# Shaping an antibody against a cupin domain

A glutamate sits on a loop of this cupin domain from Actinomycetes, the last in a run of acidic residues, with the antibody's heavy chain gathered around it. Prolines and a histidine make up much of the neighbouring surface.

The target sequence: MTPMDPVTRELLLTAPVEPLTVDRIEVRRITMAPGTAPGAHTHNGPVVGTVLEGSVLVQVGDEEPRILRAGDPFYEPADVPVPHFDALEDGVVFLACFPLPPGQDAELTMLP

The starting antibody Fv: VH: EVTLKESGPALVKPTQTLTLTCTFSGFSLSTKGMFVGWIRQPPGKALEWLANIWRNDVEIYNPSLKNRLTISKDTSKNQVVLTMTNMDPVDTATYYCARGYNNVLDVWGQGTMVTVSS VL: DIQMTQSPSSLSASVGDRVTITCLASEDINNYLAWYQQKPGKAPKLLIYAASKLQSGVPSRFSGSGSGTDYTLTISSLQPEDFATYYCQQNFGKAWTFGGGTKVEIK

Predicted structure:
């Protein structure tokens, strides 16, 4: 057996973004109760995140929908509709990262 | 040439479960973004979307019918199956399956007429 | 669910006429709109997707326009084979919904 590298790296997601000036990144942990389905939304900036627990149905734009589970990343481009972000029967907990321009707040209407 | 063909019973009694099979050729349900959908049309009326199943096994249902519908696929047979429980005369319609790509239904089967009557 | 209101429900036109069909969505659907043609006894045929993109093999006399909640299908010069029922469909919301249809008849 060849020696194993003590550090392994796996590329999970490449998010193409238009150039923007960012002076901070907000990170939020969001919990959605089982069956929560807030409806289609857009964001005023890019959002990158990962599922921590449970499962969620996600569809970005006209791409195929996916069921995401713990460890699965997602990317929501600015101004692209997200028709589905629906917690499944075990609910979901996820992190969402918001790169923000100077003076701009994240417009996030993801969950009631 | 892409084709889809619906098969199943032409007549169903009220309360029975309808099972429809979509058999397709000229494509396999393996390309990213590809799905098969079911749509129905009552005689002389508008189209109503029922359900989609994607190549990655994601299922999305019309919320108004969700508790009555199940969609599944058998990739080895190039088939998609729809079941609809508790049939009622108002469910009388032509049922279509269609191929979709990137959220758009681009090729439709010829449809199969299902009559629900005592 | 997003309601799609199609108008008119029917119209009469002559070969060569310019025909316009309108579809109104109850909420902004961000150009996630398709147009279908259906002839009697036949399956629907996709004409336009993404509000304005012409499906392969569809004659260029068909065009789609609009944004937000207001969308339009235009047939620039009606041909004998264009007498059919036309449906809009949104693929934006949780449930995909169709308009009620517009029947285009010979005058």
């Amino acid at each position: 057996m060849t020696p194993m590298d003590p550090v392994t790296r796996e590329l999970l997601l490449t998010a193409p973004v238009e150039p923007l000036t960012v002076d901070r990144i907000e990170v939020r942990r969001i919990t959605m109760a089982p069956g929560t389905a807030p409806g289609a939304h857009t964001h005023n900036g890019p959002v990158v995140g990962t599922v921590l627990e449970g499962s969620v149905l996600v569809q970005v734009g006209d791409e195929e929908p996916r069921i995401l589970r713990a460890g699965d990343p997602f990317y929501e481009p600015a101004d692209v509709p997200v028709p589905h972000f629906d917690a499944l029967e075990d609910g979901v907990v996820f992190l969402a990262c918001f790169p923000l321009p100077p003076g701009q707040d994240a417009e996030l209407t993801m969950l009631p | 040439e892409v084709t889809l063909k619906e098969s199943g019973p032409a007549l169903v009694k009220p309360t029975q479960t309808l099972t429809l099979t979509c058999t397709f050729s000229g494509f396999s349900l393996s390309t990213k973004g590809m799905f098969v959908g079911w749509i129905r049309q009552p005689p002389g009326k508008a189209l109503e979307w029922l359900a989609n199943i994607w190549r990655n096994d994601v299922e999305i249902y019309n919320p108004s019918l969700k508790n009555r519908l199940t969609i599944s696929k058998d990739t080895s047979k190039n088939q998609v199956v729809l079941t609809m429980t508790n049939m009622d005369p108002v469910d009388t319609a032509t049922y279509y399956c269609a191929r979709g790509y990137n959220n758009v239904l681009d090729v439709w089967g010829q449809g199969t007429m299902v009559t629900v009557s005592s | 669910d997003i309601q799609m209101t199609q108008s008119p429900s029917s119209l009469s036109a002559s070969v060569g006429d310019r025909v316009t069909i309108t579809c109104l969505a109850s909420e902004d659907i961000n150009n996630y709109l398709a147009w279908y043609q259906q002839k009697p006894g036949k399956a629907p045929k996709l004409l336009i997707y993404a509000a304005s993109k012409l499906q392969s093999g569809v004659p260029s006399r068909f065009s789609g326009s609009g944004s937000g909640t207001d969308y339009t299908l235009t047939i620039s010069s009606l041909q004998p084979e264009d007498f059919a029922t036309y449906y809009c469909q949104q693929n934006f919301g949780k449930a995909w919904t169709f308009g009620g249809g517009t029947k285009v008849e010979i005058k």

That glutamate is Glu64. Antibody residues are marked VH or VL, unmarked residues belong to the target, and numbering runs sequentially along each chain. Every structure and outcome here is a computer prediction, unconfirmed by experiment. Each trial is built on, and compared with, the best design so far.

## 1. What does VL E27R do?

VL Glu27, in CDR-L1, has no lasting contact with the target. With arginine there, predicted affinity is about the same, so the starting design stays. The arginine rests against Pro112 and hydrogen bonds to its backbone, a contact that apparently adds little by itself.

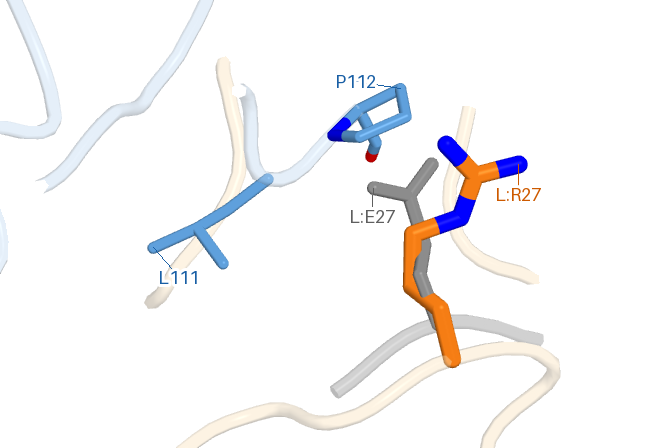
VL E27R near Leu111 and Pro112, with the old side chain gray, the new one orange and target residues blue. Throughout, dashed lines are the polar contacts of just the one model drawn; the text goes by what most predictions agree on, which may be fewer bonds.

## 2. How does VH V58E fare?

VH Val58, in CDR-H2, lies against Pro65 and Arg66. Computed binding goes down sharply, and the antibody can no longer be placed reliably. Glutamate might look like a partner for Arg66, but the position probably needs a nonpolar surface against the proline ring.

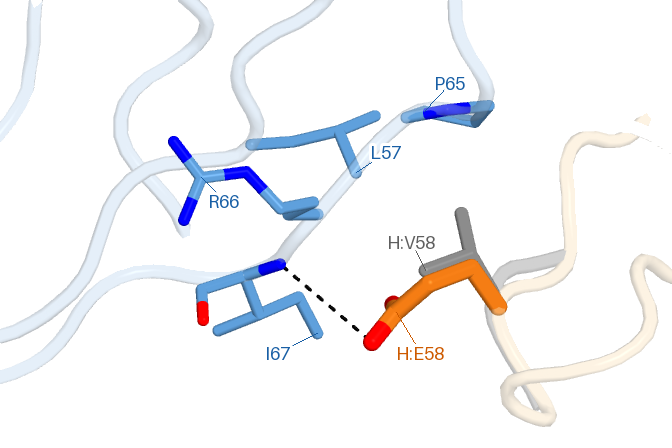
VH V58E with Leu57, Pro65, Arg66 and Ile67.

## 3. What follows from VH M34N?

VH Met34, in CDR-H1, only grazes Glu64. Predicted affinity is lower with asparagine, and no dependable binding arrangement emerges. Direct contacts don't explain this, though methionine may support the loop from beneath.

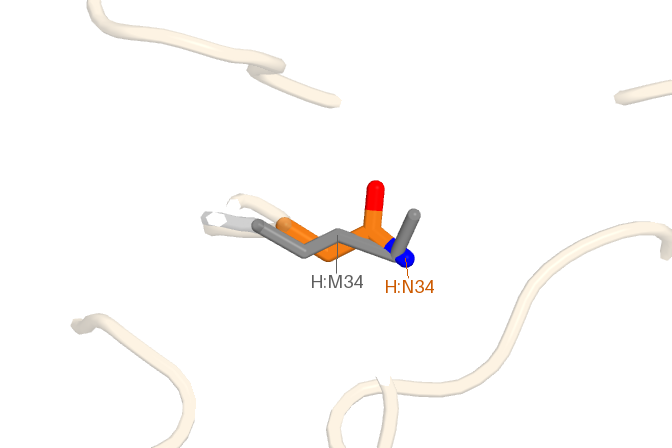
The site of VH M34N.

## 4. What happens with VL K94L?

VL Lys94, in CDR-L3, hydrogen bonds to the Ala37 backbone and touches Ala37 and His84. Computed binding goes up, and the replacement is carried forward. Leucine sits against His84 and hydrogen bonds to it through its own backbone, while several contacts shift elsewhere. A compact nonpolar side chain may suit the histidine ring better than a long, charged one.

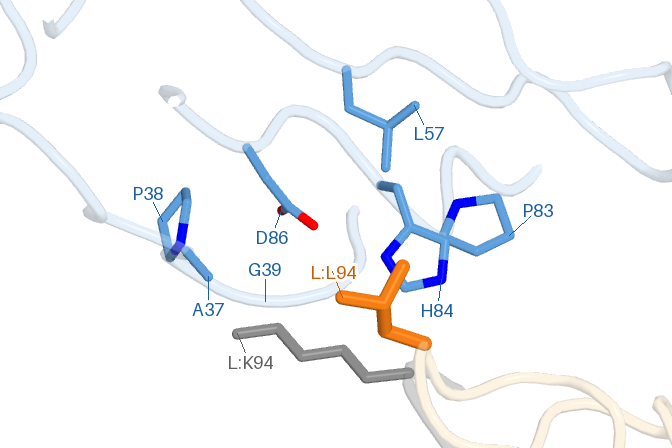
VL K94L with nearby Ala37, Gly39, Pro83 and His84.

## 5. Where does VL G93S lead?

VL Gly93 makes only faint contact with His84. Serine leaves predicted affinity far lower, with no trustworthy model of the complex. The loop may need a backbone shape or a tight fit that only glycine allows.

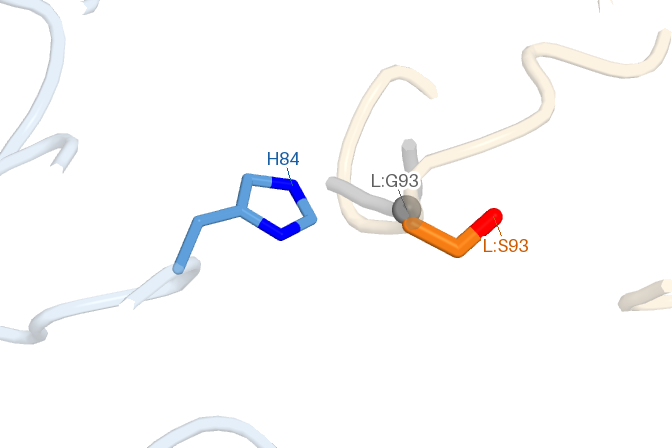
VL G93S beside His84, overlaid on the earlier design's pose.

## 6. What is the effect of VH V104A?

VH Val104, in CDR-H3, has no regular partner on the target. Computed binding drops steeply with alanine, and the antibody's placement becomes uncertain. Target contacts offer no explanation, but valine may brace the loop internally.

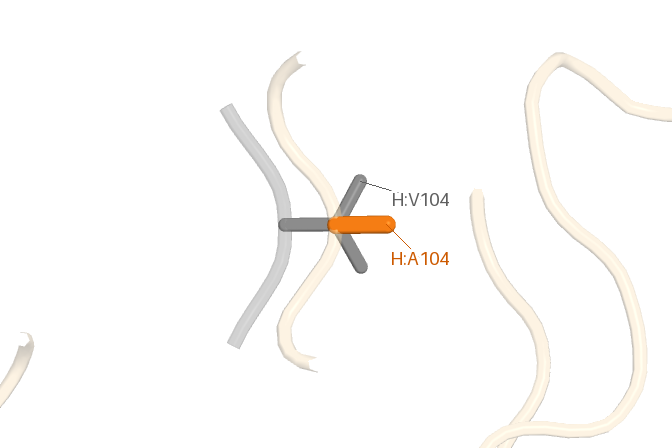
The site of VH V104A.

## 7. How do VH R55M, VH N103Q and VL Y32N combine?

VH Arg55 forms a salt bridge with Glu64, while VH Asn103 hydrogen bonds to Gln59 and touches Asp62. VL Tyr32 lies against Gly61 and Pro83 and hydrogen bonds to the Gly61 backbone.

Predicted affinity is much lower, and the model finds no convincing complex. Losing the salt bridge or the aromatic ring could be responsible, but this trial cannot separate the replacements.

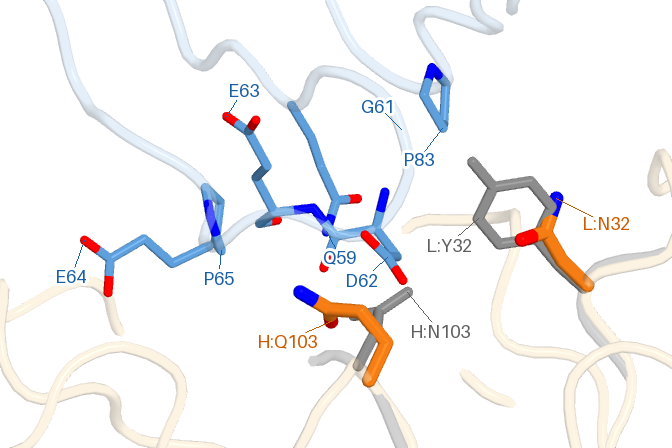
VH N103Q and VL Y32N near Gln59, Gly61, Asp62 and Pro83, overlaid on the earlier design's pose.

## 8. What does VH R55V do alone?

This time only VH Arg55, the salt-bridge partner of Glu64, changes. Computed binding goes far down, again without a reliable structure. Valine, like methionine, has no positive charge, which suggests that pairing with Glu64 is the arginine's main contribution.

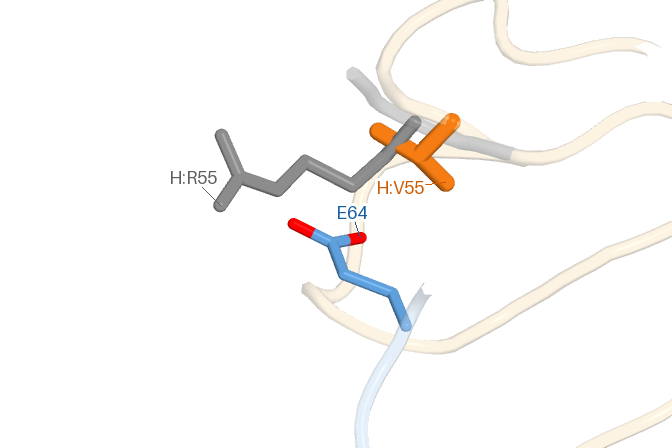
VH R55V beside Glu64.

## 9. What comes of VH N103R, VL F92L and VL L94I?

VH Asn103 contacts Gln59 and Asp62. VL Phe92 leans on Ala40 and Pro83, VL Leu94 leans on His84, and both hydrogen bond to His84 through their backbones.

Predicted affinity hardly moves, so none is kept. VH Arg103 retains the Gln59 hydrogen bond and reaches Pro83, VL Leu92 meets Ala40 and Leu111, and VL Ile94 shifts to Gly39. The new packing may offset the lost hydrogen bonds to His84.

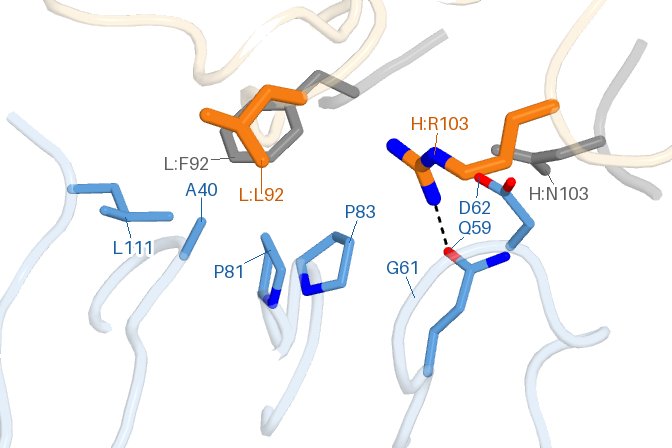
VL F92L and VH N103R with Ala40, Gln59, Asp62, Pro83 and Leu111.

## 10. How does VH N102K play out?

VH Asn102, in CDR-H3, just brushes Asp62. Predicted affinity is higher with lysine, which joins VL Leu94 in the best design so far. The longer side chain settles against Asp62, and its positive charge probably complements the acidic stretch from Asp62 to Glu64.

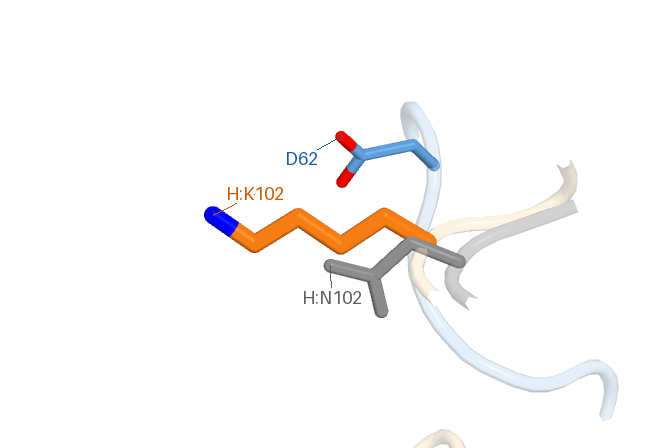
VH N102K beside Asp62.

## 11. What about VL G93H?

Histidine now replaces VL Gly93, at the fringe of His84. Computed binding falls a long way. The histidine hydrogen bonds to the Pro112 backbone and VH Lys102 gains a salt bridge with Asp62, but other contacts with Asp62, Glu64 and Leu111 disappear. Together with the serine result, this suggests that a side chain here disturbs the loop.

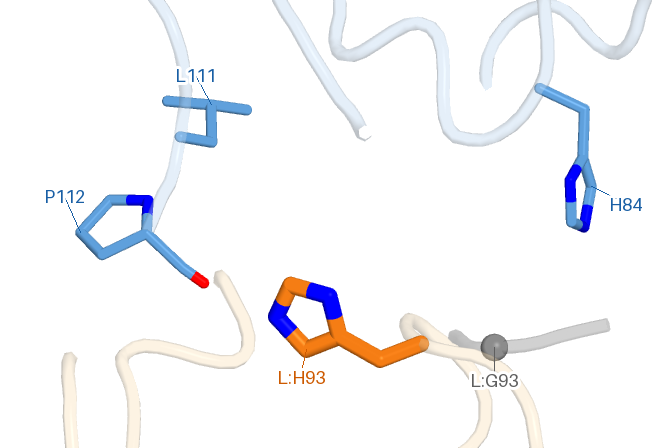
VL G93H with His84, Leu111 and Pro112.

## 12. What does VH G33Y change?

VH Gly33 hydrogen bonds to Glu64 through its backbone. With tyrosine, computed binding goes down. That bond survives, and the new side chain touches Glu63 and Glu64 and hydrogen bonds to Glu63. However, VH Lys102 and VH Asn103 both lose Asp62, so the ring may be crowding CDR-H3 away from the acidic loop.

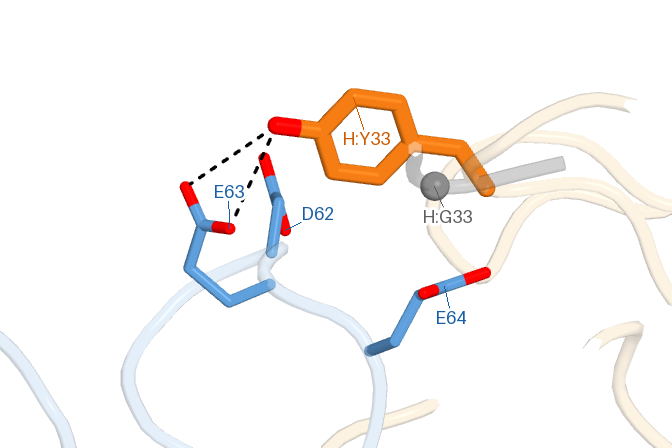
VH G33Y with Asp62, Glu63 and Glu64.

## 13. How do VH N103M, VL E27R and VL F92L act together?

VH Asn103 hydrogen bonds to Gln59 and touches Asp62, and VL Glu27 skims Pro112. VL Phe92 contacts Ala40 and Pro83, with a backbone hydrogen bond to His84.

Predicted affinity is far higher, and all three replacements are carried forward. VH Met103 stretches across Gln59, Asp62 and Pro83. VL Arg27 hydrogen bonds to the Pro112 backbone, and VL Leu92 fits among Ala40, Pro83 and Leu111. Elsewhere, VH Asn56 gains a hydrogen bond to Glu64.

Better nonpolar packing is a plausible reason. It is tempting to credit methionine, since the other two appeared in neutral trials, but those had different surrounding sequences and no variant isolates it.

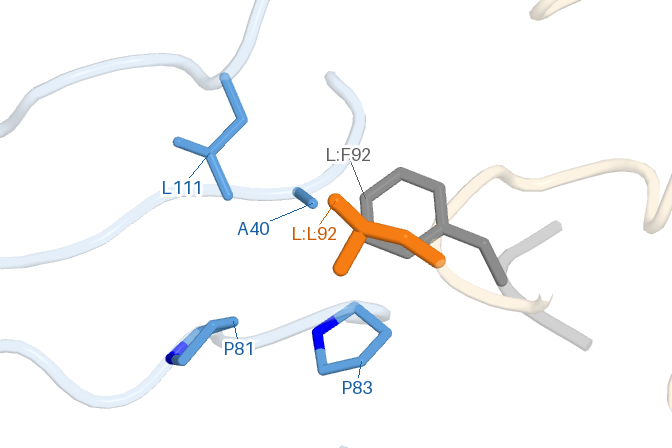
VL F92L with Ala40, Pro81, Pro83 and Leu111.

## 14. What results from VH W54Y?

VH Trp54 covers Glu64 and Pro65. Computed binding holds roughly steady, and tryptophan stays. Tyrosine keeps only the Pro65 contact, hinting that an aromatic ring against the proline does most of this position's work.

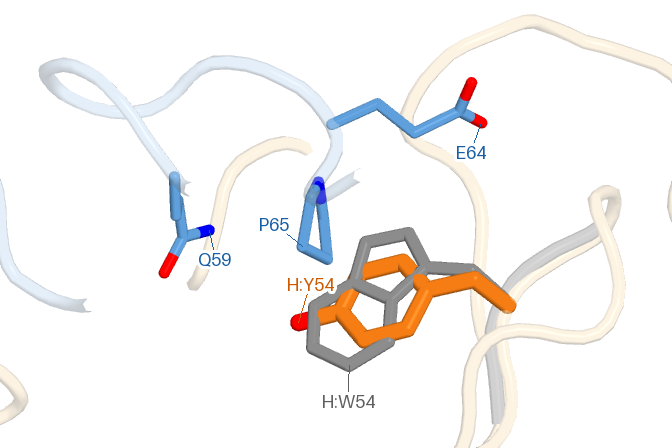
VH W54Y with Gln59, Glu64 and Pro65.

## 15. Where do VH N56H, VH M103H and VL N30W take the design?

VH Asn56 hydrogen bonds to Glu64 and the Pro65 backbone. VH Met103 spans Gln59, Asp62 and Pro83, and VL Asn30 touches Pro81.

Predicted affinity ends up much lower. VH His103 keeps methionine's partners and hydrogen bonds to Gln59, and VL Trp30 adds Thr42 and Leu111. But VH His56 scarcely reaches Glu64, and VL Tyr32 loses its bond to Gly61. The lost hydrogen bonds may outweigh the added surface, though no single replacement can be blamed.

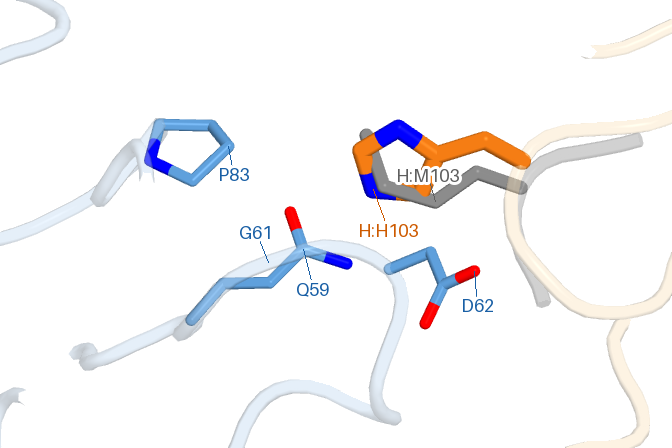
VH M103H with Gln59, Gly61, Asp62 and Pro83.

## 16. How does the interface respond to VH I60E?

VH Ile60 nestles among Leu57, Pro65 and His84. Glutamate sends computed binding sharply down. It hydrogen bonds to His84 but gives up isoleucine's packing, and VH Asn56 lets go of Glu64. As at VH position 58, a negative charge seems poorly suited to this largely nonpolar patch.

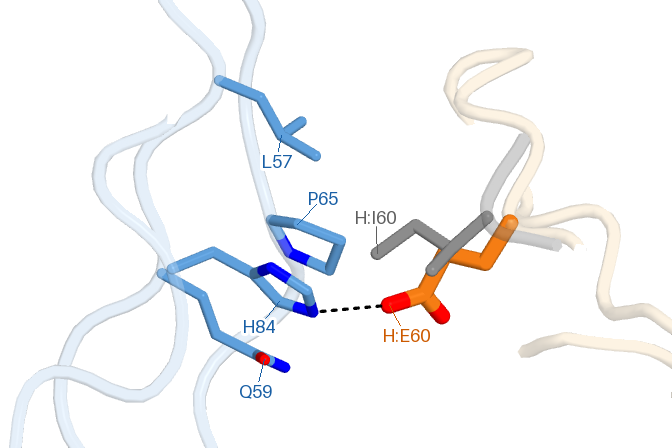
VH I60E with Leu57, Gln59, Pro65 and His84.

## 17. What happens with VH R55N, VH M103L and VL L94V?

VH Arg55 pairs with Glu64, and VH Met103 lies over Gln59, Asp62 and Pro83. VL Leu94 now contacts Ala37, Gly39 and His84.

Predicted affinity is far lower. VH Asn55 hardly meets Glu64, VH Leu103 keeps only Asp62, and VL Val94 merely grazes His84. Every side chain has less reach, and although trial 8 makes the missing salt bridge a likely contributor, the effects are not separated here.

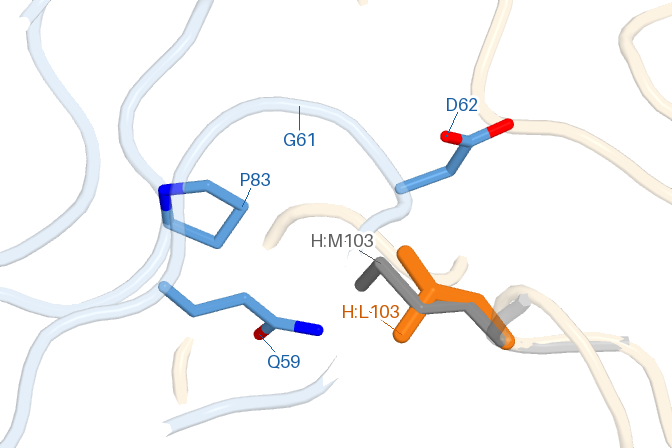
VH M103L with Gln59, Gly61, Asp62 and Pro83.

## What this target wants from a binder

The best design overall comes from trial 13, with predicted affinity far higher than at the start. It carries VH N102K, VH N103M, VL E27R, VL F92L and VL K94L.

Its sequence: VH: EVTLKESGPALVKPTQTLTLTCTFSGFSLSTKGMFVGWIRQPPGKALEWLANIWRNDVEIYNPSLKNRLTISKDTSKNQVVLTMTNMDPVDTATYYCARGYKMVLDVWGQGTMVTVSS VL: DIQMTQSPSSLSASVGDRVTITCLASRDINNYLAWYQQKPGKAPKLLIYAASKLQSGVPSRFSGSGSGTDYTLTISSLQPEDFATYYCQQNLGLAWTFGGGTKVEIK

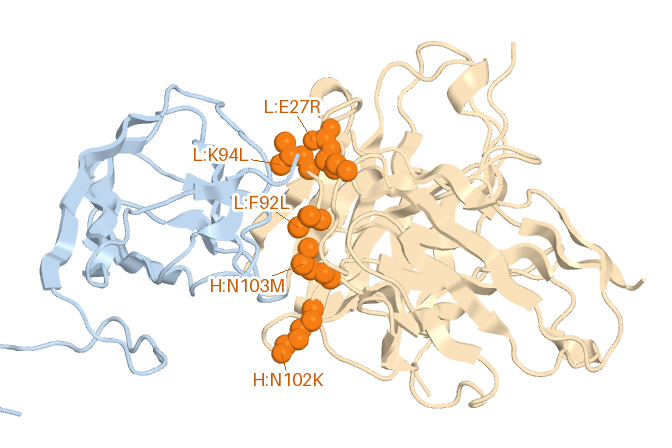
The final complex, with the target pale blue, the antibody pale orange and side chains that differ from the start as orange spheres.

At the acidic loop, the predictions favor positive charge and well-placed hydrogen bonds. VH Arg55 pairs with Glu64, supported by VH Asn56 and the VH Gly33 backbone. In the final model, VH Lys102 touches Asp62 and forms a salt bridge with Glu63.

Around that loop, they favor nonpolar side chains: an aromatic ring at VH position 54, VH Val58 and VH Ile60 against Pro65, and VL Leu94 against His84. VH Met103 and VL Leu92 near Pro83, with VL Arg27 at Pro112, are favored as a set.

They argue against removing the charge of VH Arg55, putting glutamate beside Pro65, or adding bulk at VH Gly33 and VL Gly93. They also favor keeping VH Met34 and VH Val104, despite how little those touch the target. Extra contacts alone are a poor guide, since several replacements make new ones while computed binding goes down.